# Designing a minibinder against a thioesterase superfamily protein

The target is a thioesterase superfamily protein from Elusimicrobiota.

Target sequence: MIQKSYFKQNPQDPKPLKYTIERQVRFDELDPLNIMWHGNYASFFEEGRVTLGDKYSIGYLDFFNHGINIPLKKFHVDYVLPLEFKQTYKIETLLYWNEAARLDFEFHIYNQKDELMTTGYSIHLMIDNVKGILVAKPAFFEKFCENWKKGQI

Starting binder sequence: MSEEVRKAIIENLQDAGGVSEDQAEAIVDKLQDMLDQQKEEIKFTHKDYTYELRYSDGLIVLIIIER

Predicted complex (target, then binder):
């Protein structure tokens, strides 16, 4: 299966940010068929998202320290092949460019033979502490985006 | 604001903010007014809904007050 894209890219947008981690399926993540339970994929995506955010200093805590929460609005998983116990998988996380105050994450899970196992996405809002919806990027994230566009991240 | 930025904000307000395209367009028009007039707050009604755009602590936020 070729790469699936959930988000549009305009030609002038910078390339999505990418970060890949490795993760094993734990025994307590299995379902009765001894494959990863469909509800546990969120933790795999979260680990990738958190690690990417920490790498670039645009993680959950970075937003929180600026008075901003980034709650999950949408979450999607396409299950191509099941994940198995004790196998190591590569979780590739991508952050796509968007002009608005939101985070568009895409995820790919590969096995050690680089076969595609899973794709998905998550979309996160930006809200302040009094439940106001940010209509523009906060300054620290706007600065990061300027550097991203210039290739200086 | 550029048309690209305007379109993205309109889509995000619909997707994340739960407003119609018509409401999102009205909100973005008022956002532009707020920026042009250098106001820190605009409260307005569009159809049966009251909205407030507020600049506070470096953030520009939308608050939906009533239906």
């Amino acid at each position: 299966m070729i790469q699936k894209s959930y988000f549009k890219q305009n030609p002038q947008d910078p390339k999505p940010l990418k970060y890949t981690i490795e993760r094993q399926v734990r025994f307590d993540e299995l379902d009765p068929l001894n494959i990863m339970w469909h509800g546990n994929y969120a933790s795999f995506f979260e680990e990738g998202r958190v690690t990417l955010g920490d790498k670039y200093s645009i993680g959950y805590l970075d937003f929180f320290n600026h008075g901003i929460n980034i709650p999950l609005k949408k979450f999607h998983v396409d299950y191509v092949l099941p994940l198995e116990f004790k196998q190591t998988y590569k979780i590739e996380t991508l952050l796509y460019w968007n002009e608005a105050a939101r985070l568009d994450f895409e995820f790919h899970i590969y096995n050690q033979k680089d076969e595609l196992m899973t794709t998905g996405y998550s979309i996160h809002l930006m809200i302040d502490n009094v439940k106001g919806i940010l209509v523009a990027k906060p300054a620290f994230f706007e600065k990061f985006c300027e550097n991203w566009k210039k290739g200086q991240i | 604001m550029s048309e690209e930025v305007r379109k993205a904000i309109i889509e995000n307000l619909q997707d994340a903010g739960g407003v119609s395209e018509d409401q999102a367009e009205a909100i973005v028009d008022k956002l532009q007014d707020m920026l042009d007039q250098q106001k820190e707050e605009i409260k307005f009604t569009h159809k049966d809904y009251t909205y407030e755009l507020r600049y506070s602590d470096g953030l520009i936020v939308l608050i939906i007050i009533e239906r």

Every structure and binding outcome here is computed rather than measured.

## The first helix and the pairing strand

Problem: Does changing binder isoleucine 9 to threonine give a tighter hold on the target?

Solution: Seemingly yes; predicted binding improves. Either side chain, in the first helix, only grazes target Ala100 and Val135, and binder Asn12 loses its hydrogen bond to target Arg102. The contacts do not explain the gain, but Thr9 is carried forward.

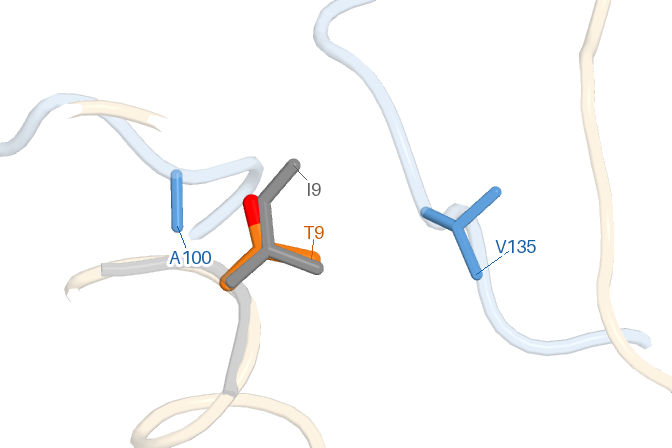
Isoleucine 9 to threonine beside target Ala100 and Val135, with the old side chain gray, the new one orange and target residues blue. The close-ups each come from a single predicted structure, whose polar contacts are dashed; the text follows the consensus of the predictions, so the two can differ.

Problem: How do binder alanine 8 to leucine, asparagine 12 to lysine and leucine 53 to tryptophan together look for binding?

Solution: Very poor; predicted binding deteriorates sharply, and the edits are dropped. Beforehand, Ala8 rests against target Glu99 and Ala100, Asn12 hydrogen-bonds to the backbone of target Ala101, and Leu53, in the second strand, touches target Val135. The variant cannot be placed reliably. Larger side chains may crowd the interface, and lysine may repel target Arg102, but no single edit can be blamed.

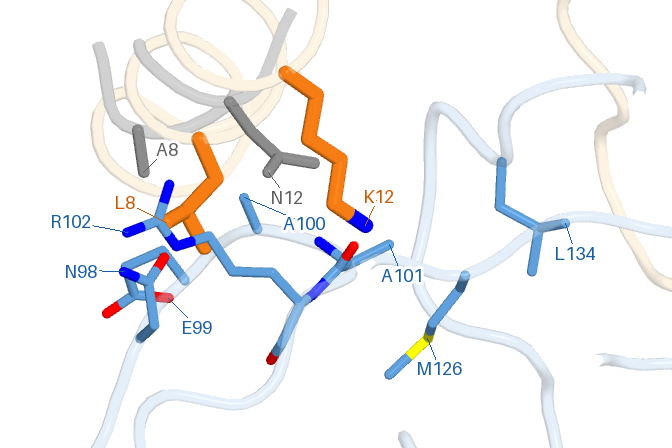
Asparagine 12 to lysine and alanine 8 to leucine, overlaid on the earlier pose near target Glu99, Ala100, Ala101 and Arg102.

Problem: In brief, what is the expected effect of binder valine 61 to phenylalanine?

Solution: It is expected to diminish binding greatly, so valine stays. Val61 sits in the third strand, which pairs with the target's backbone, and nestles against target Asp128, Gly132, Ile133 and Leu134. Phenylalanine loses the Ile133 contact, as does binder Ala16, suggesting that the ring is too bulky to settle here.

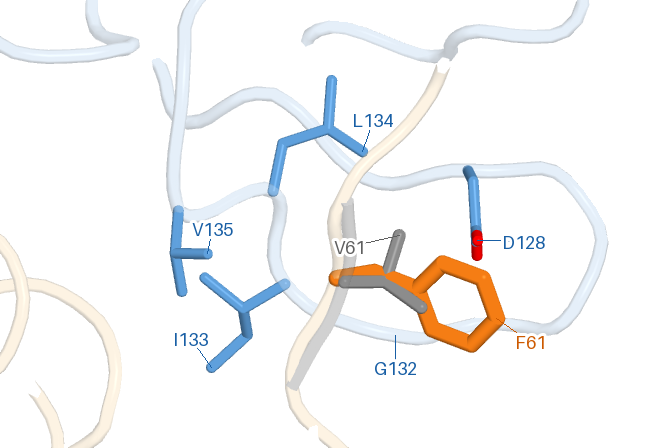
Valine 61 to phenylalanine among target Asp128, Gly132, Ile133 and Leu134.

Problem: Would binder aspartate 15 to tryptophan, glycine 17 to phenylalanine and isoleucine 64 to tryptophan make binding weaker or stronger?

Solution: Weaker, the prediction says, and none is kept. In the first helix, Trp15 lies against target Lys73, Lys74, Ile123 and Leu125 but gives up aspartate's salt bridges to Lys74 and Arg102. Binder Phe17, in a loop, gains contact with target Ile133, while position 64 makes no lasting contact either way. The lost charge pairing may outweigh the added packing, though the edits are not separated.

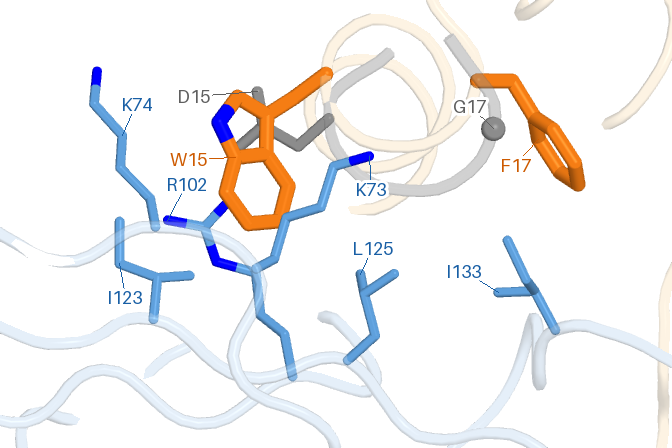
Aspartate 15 to tryptophan and glycine 17 to phenylalanine, with target Lys73, Lys74, Arg102 and Ile133.

Problem: How does binder aspartate 15 to glutamate stack up against the best design so far?

Solution: Roughly level in predicted binding. Glutamate preserves the salt bridges to target Lys74 and Arg102, adding contact with Lys73 and Lys74 and a backbone hydrogen bond to Lys73. The charge appears to matter more than the extra reach, and Asp15 stays.

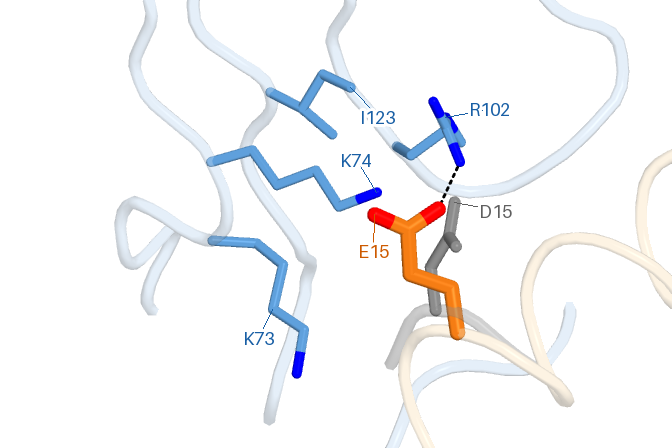
Aspartate 15 to glutamate near target Lys73, Lys74 and Arg102.

## Along the face of the first helix

Problem: True or false: binder valine 5 to threonine would boost affinity.

Solution: False; predicted affinity stays level, and Val5 remains. Threonine, similar in shape, replaces a packing contact with target Glu99 by a hydrogen bond. That bond may only repay the cost of taking its partners out of water.

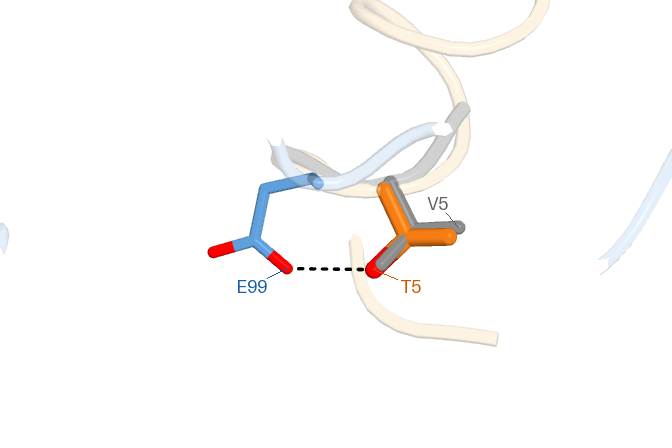
Valine 5 to threonine beside target Glu99.

Problem: Does changing binder glutamate 4 to asparagine tighten the hold on the target?

Solution: Seemingly not; the modelled grip stays similar. Both residues lean on target Glu99 from near the start of the helix. Removing a negative charge beside another could relieve repulsion, but any such repulsion appears unimportant here. Glu4 is retained.

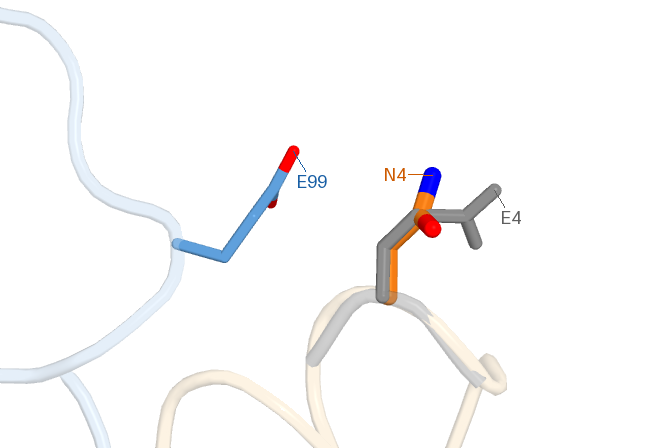
Glutamate 4 to asparagine beside target Glu99.

Problem: How do binder asparagine 12 to threonine, alanine 16 to isoleucine and glutamate 21 to aspartate look for binding?

Solution: Promising: predicted binding improves, and all three are carried forward. Where Ala16 touches target Leu125 and Ile133, Ile16 reaches Lys73, Lys74, Arg102, Ile123 and Leu125. Binder Thr12 hydrogen-bonds to target Arg102 in place of asparagine's bond to the Ala101 backbone. Position 21, in the second helix, has no stable target contact before or after. Fuller hydrophobic packing by isoleucine is a plausible cause, but this variant does not isolate it.

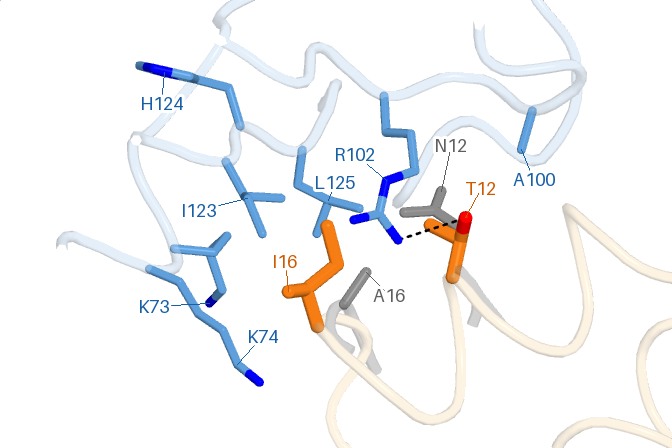
Alanine 16 to isoleucine and asparagine 12 to threonine, with target Lys73, Lys74, Arg102, Ile123 and Leu125.

Problem: What should binder glutamate 4 to alanine do to binding?

Solution: It is expected to have essentially no effect, and is not adopted. Even alanine's methyl group maintains the contact with target Glu99, suggesting that neither length nor charge counts for much at this position.

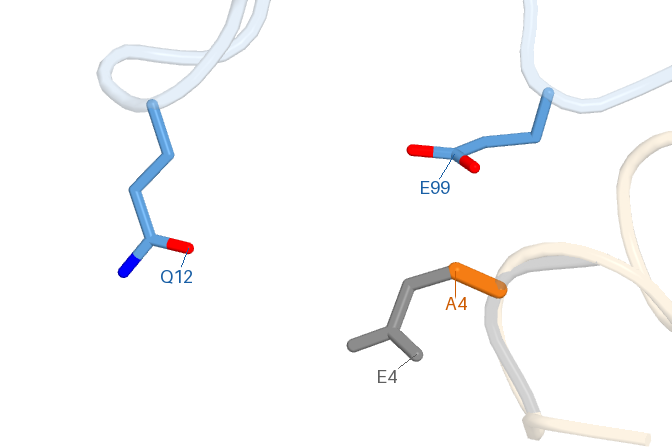
Glutamate 4 to alanine, with target Gln12 and Glu99.

Problem: With Thr12 and Ile16 now in the binder, would aspartate 15 to glutamate bind more weakly or more strongly?

Solution: Probably neither; the predictions are roughly equal. Glutamate keeps the salt bridges to target Lys74 and Arg102 and also lies against Lys74. Either acid seems to serve in these new surroundings, and Asp15 stays.

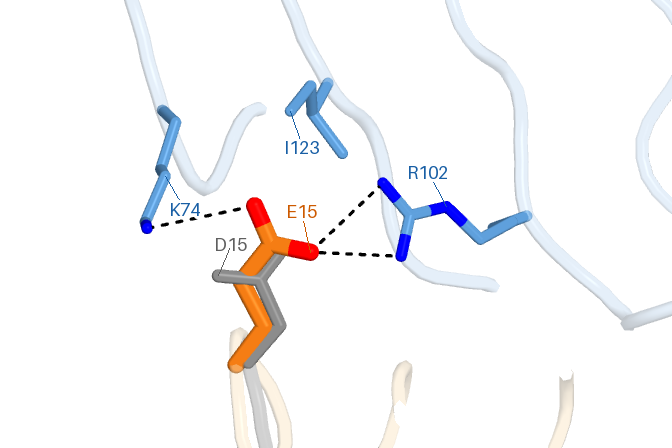
Aspartate 15 to glutamate near target Lys74, Arg102 and Ile123.

Problem: How does binder aspartate 15 to serine compare with the best design so far?

Solution: It falls behind in predicted binding and is set aside. Ser15 makes a backbone hydrogen bond to target Lys73 but cannot form salt bridges with Lys74 and Arg102. Binder Ile16 also trades its contacts with target Lys73, Lys74 and Ile123 for Ile133. The acid probably both attracts this positive patch and helps seat its neighbour.

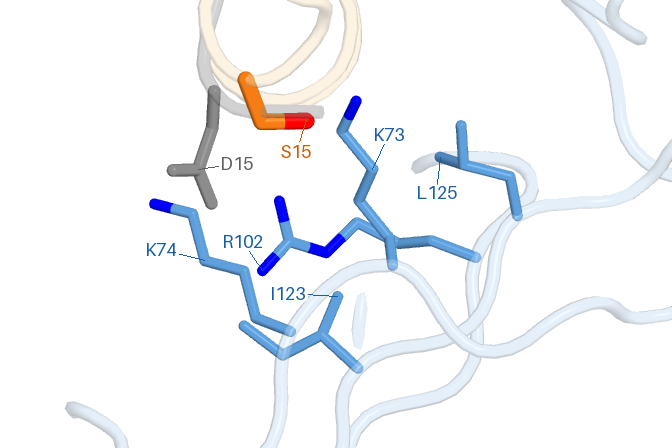
Aspartate 15 to serine near target Lys73, Lys74, Arg102 and Ile123.

## The binder's sheet and its surroundings

Problem: True or false: binder serine 56 to arginine would raise affinity.

Solution: True, predicted affinity goes up, and Arg56 is carried forward. Serine, in the second strand, scarcely reaches target Asp128. Arginine forms a salt bridge with it and rests against target Val130, so its length and positive charge both plausibly help.

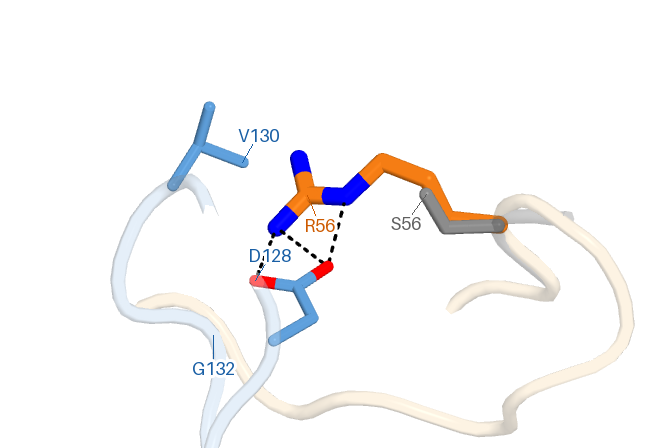
Serine 56 to arginine, with target Asp128, Val130 and Gly132.

Problem: Does the binder hold on more tightly with leucine 13 to phenylalanine, arginine 56 to proline and leucine 62 to glutamate?

Solution: Seemingly not; its modelled grip loosens greatly, and the edits are discarded. Phe13, in the first helix, gains packing against target Val135, but Pro56 loses target Asp128 and Val130. Glu62 gives up leucine's packing and backbone hydrogen bond with target Ile133 and merely brushes Lys131. The binder shifts, and its Asp15 loses the salt bridge to target Lys74. Proline in a strand and charge at a hydrophobic contact are both reasonable suspects.

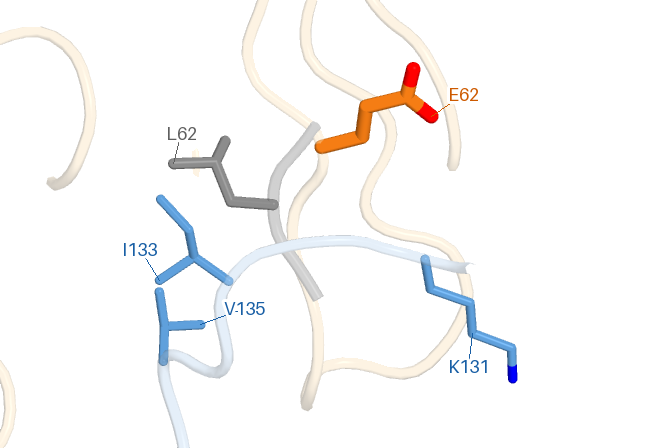
Leucine 62 to glutamate near target Lys131, Ile133 and Val135.

Problem: How does binder leucine 62 to tryptophan look for binding?

Solution: Very poor; computed binding deteriorates badly, so Leu62 stays. Leucine lies against target Ile133 while their backbones hydrogen-bond. With tryptophan, no dependable bound arrangement emerges, leaving no new contacts to inspect. The large ring may obstruct strand pairing despite being hydrophobic.

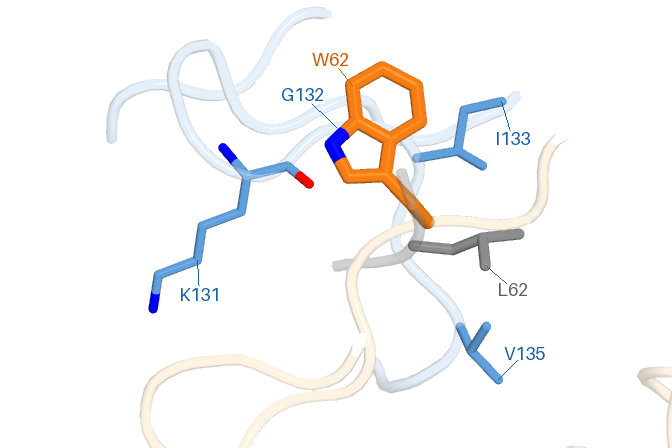
Leucine 62 to tryptophan, with target Lys131, Gly132, Ile133 and Val135.

Problem: Briefly, what is expected from binder glycine 17 to tyrosine, isoleucine 60 to leucine and valine 61 to phenylalanine?

Solution: They are expected to diminish binding severely and are not kept. Beforehand, Gly17 skims target Ile133, Ile60 pairs backbones with target Val135 and touches Val135 and Ala136, and Val61 fits against the target strand. The variant's placement is too uncertain to interpret. Phe61 is harmful alone in an earlier design, but the other edits may contribute.

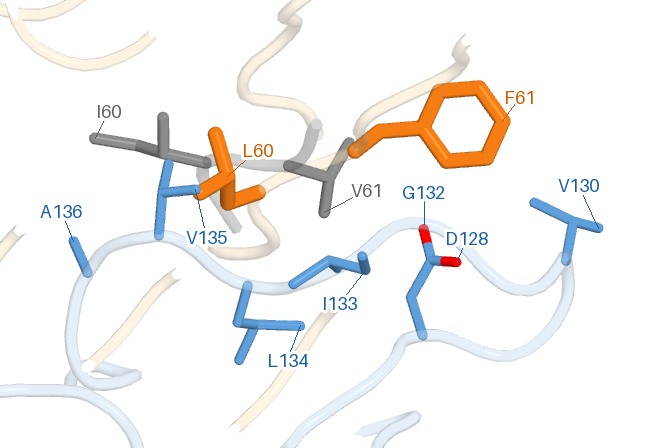
Isoleucine 60 to leucine and valine 61 to phenylalanine, overlaid on the earlier pose near target Asp128, Ile133, Leu134, Val135 and Ala136.

Problem: Would binder valine 61 to methionine bind more weakly than the best design so far, or more strongly?

Solution: More weakly, by prediction, so valine remains. Methionine still meets target Asp128 and Gly132 but loses Ile133 and Leu134. Binder Leu53, Arg56 and Leu59 also lose their packing against target Val135, Val130 and Leu134, respectively. Even a flexible side chain may push the sheet away when it is longer than valine.

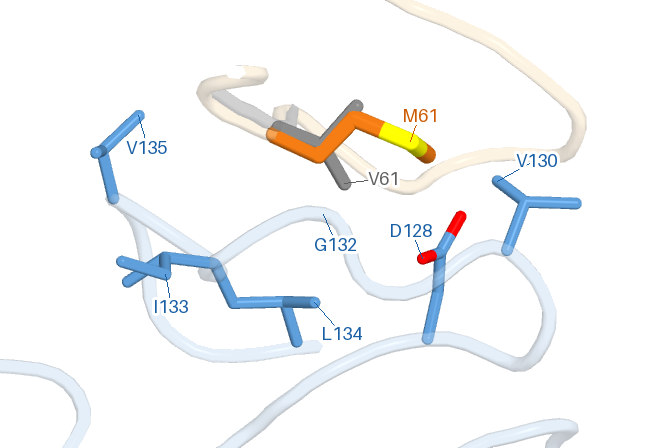
Valine 61 to methionine among target Asp128, Gly132, Ile133 and Leu134.

Problem: With Arg56 in the binder, how does glutamate 4 to asparagine stack up?

Solution: Roughly level in computed binding, and Glu4 stays. The helix touches target Glu99 with either residue, reinforcing the impression of a tolerant position.

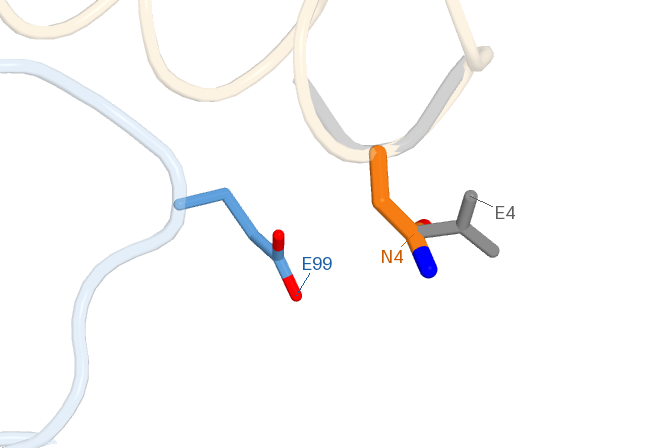
Glutamate 4 to asparagine next to target Glu99.

Problem: True or false: in the binder carrying Arg56, valine 61 to phenylalanine alone would boost affinity.

Solution: False; predicted affinity goes down, and Val61 is retained. The ring gains target Val130 but loses Ile133. Binder Arg56 loses its salt bridge to target Asp128 and its contact with Val130, and binder Leu53 parts from target Val135. Excess bulk again seems responsible, here perhaps also displacing the arginine.

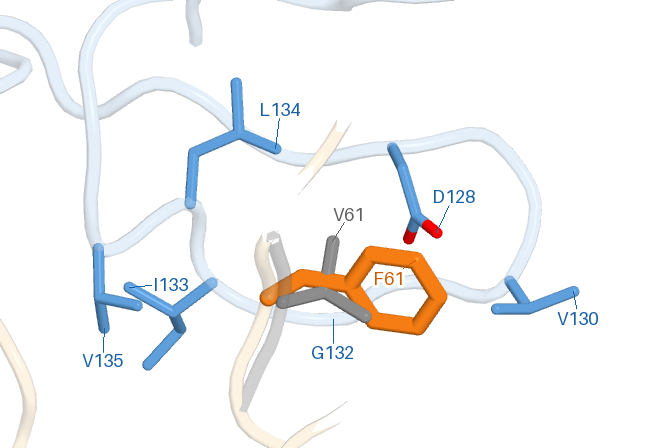
Valine 61 to phenylalanine among target Asp128, Val130, Gly132, Ile133 and Leu134.

## The whole interface

The best design overall carries isoleucine 9 to threonine, asparagine 12 to threonine, alanine 16 to isoleucine, glutamate 21 to aspartate and serine 56 to arginine. It is predicted to bind far better than the starting design, with a confidently modelled interface.

Final binder sequence: MSEEVRKATIETLQDIGGVSDDQAEAIVDKLQDMLDQQKEEIKFTHKDYTYELRYRDGLIVLIIIER

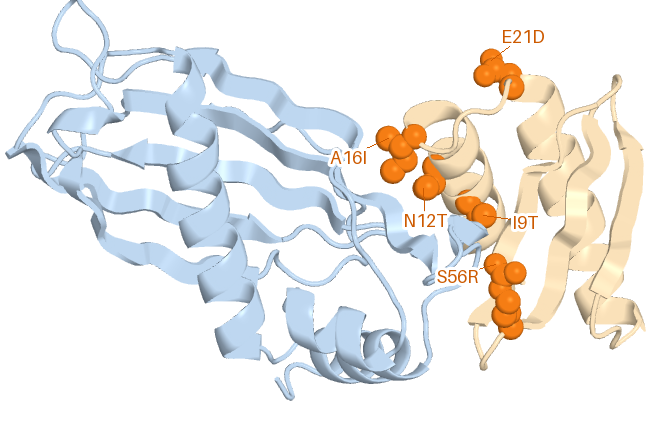
The final complex, with the target pale blue, the binder pale orange and side chains that differ from the start as orange spheres.

On the binder's first helix, the predictions favor aspartate or glutamate at position 15, facing target Lys74 and Arg102. They also favor hydrophobic Ile16 against target Ile123 and Leu125, with Thr12 hydrogen-bonding to target Arg102, although these are supported only as a group with Asp21. Binder Thr9 helps for no evident structural reason, while positions 4 and 5 tolerate the edits tried.

On the binder's sheet, the predictions favor backbone pairing of Ile60 and Leu62 with target Val135 and Ile133, a compact valine between them, and a long, positive side chain at position 56 reaching target Asp128. They argue against removing the charge at binder position 15, enlarging Val61 or putting tryptophan at position 62. Less certainly, because the edits come together, they also disfavor proline at position 56 and glutamate at position 62.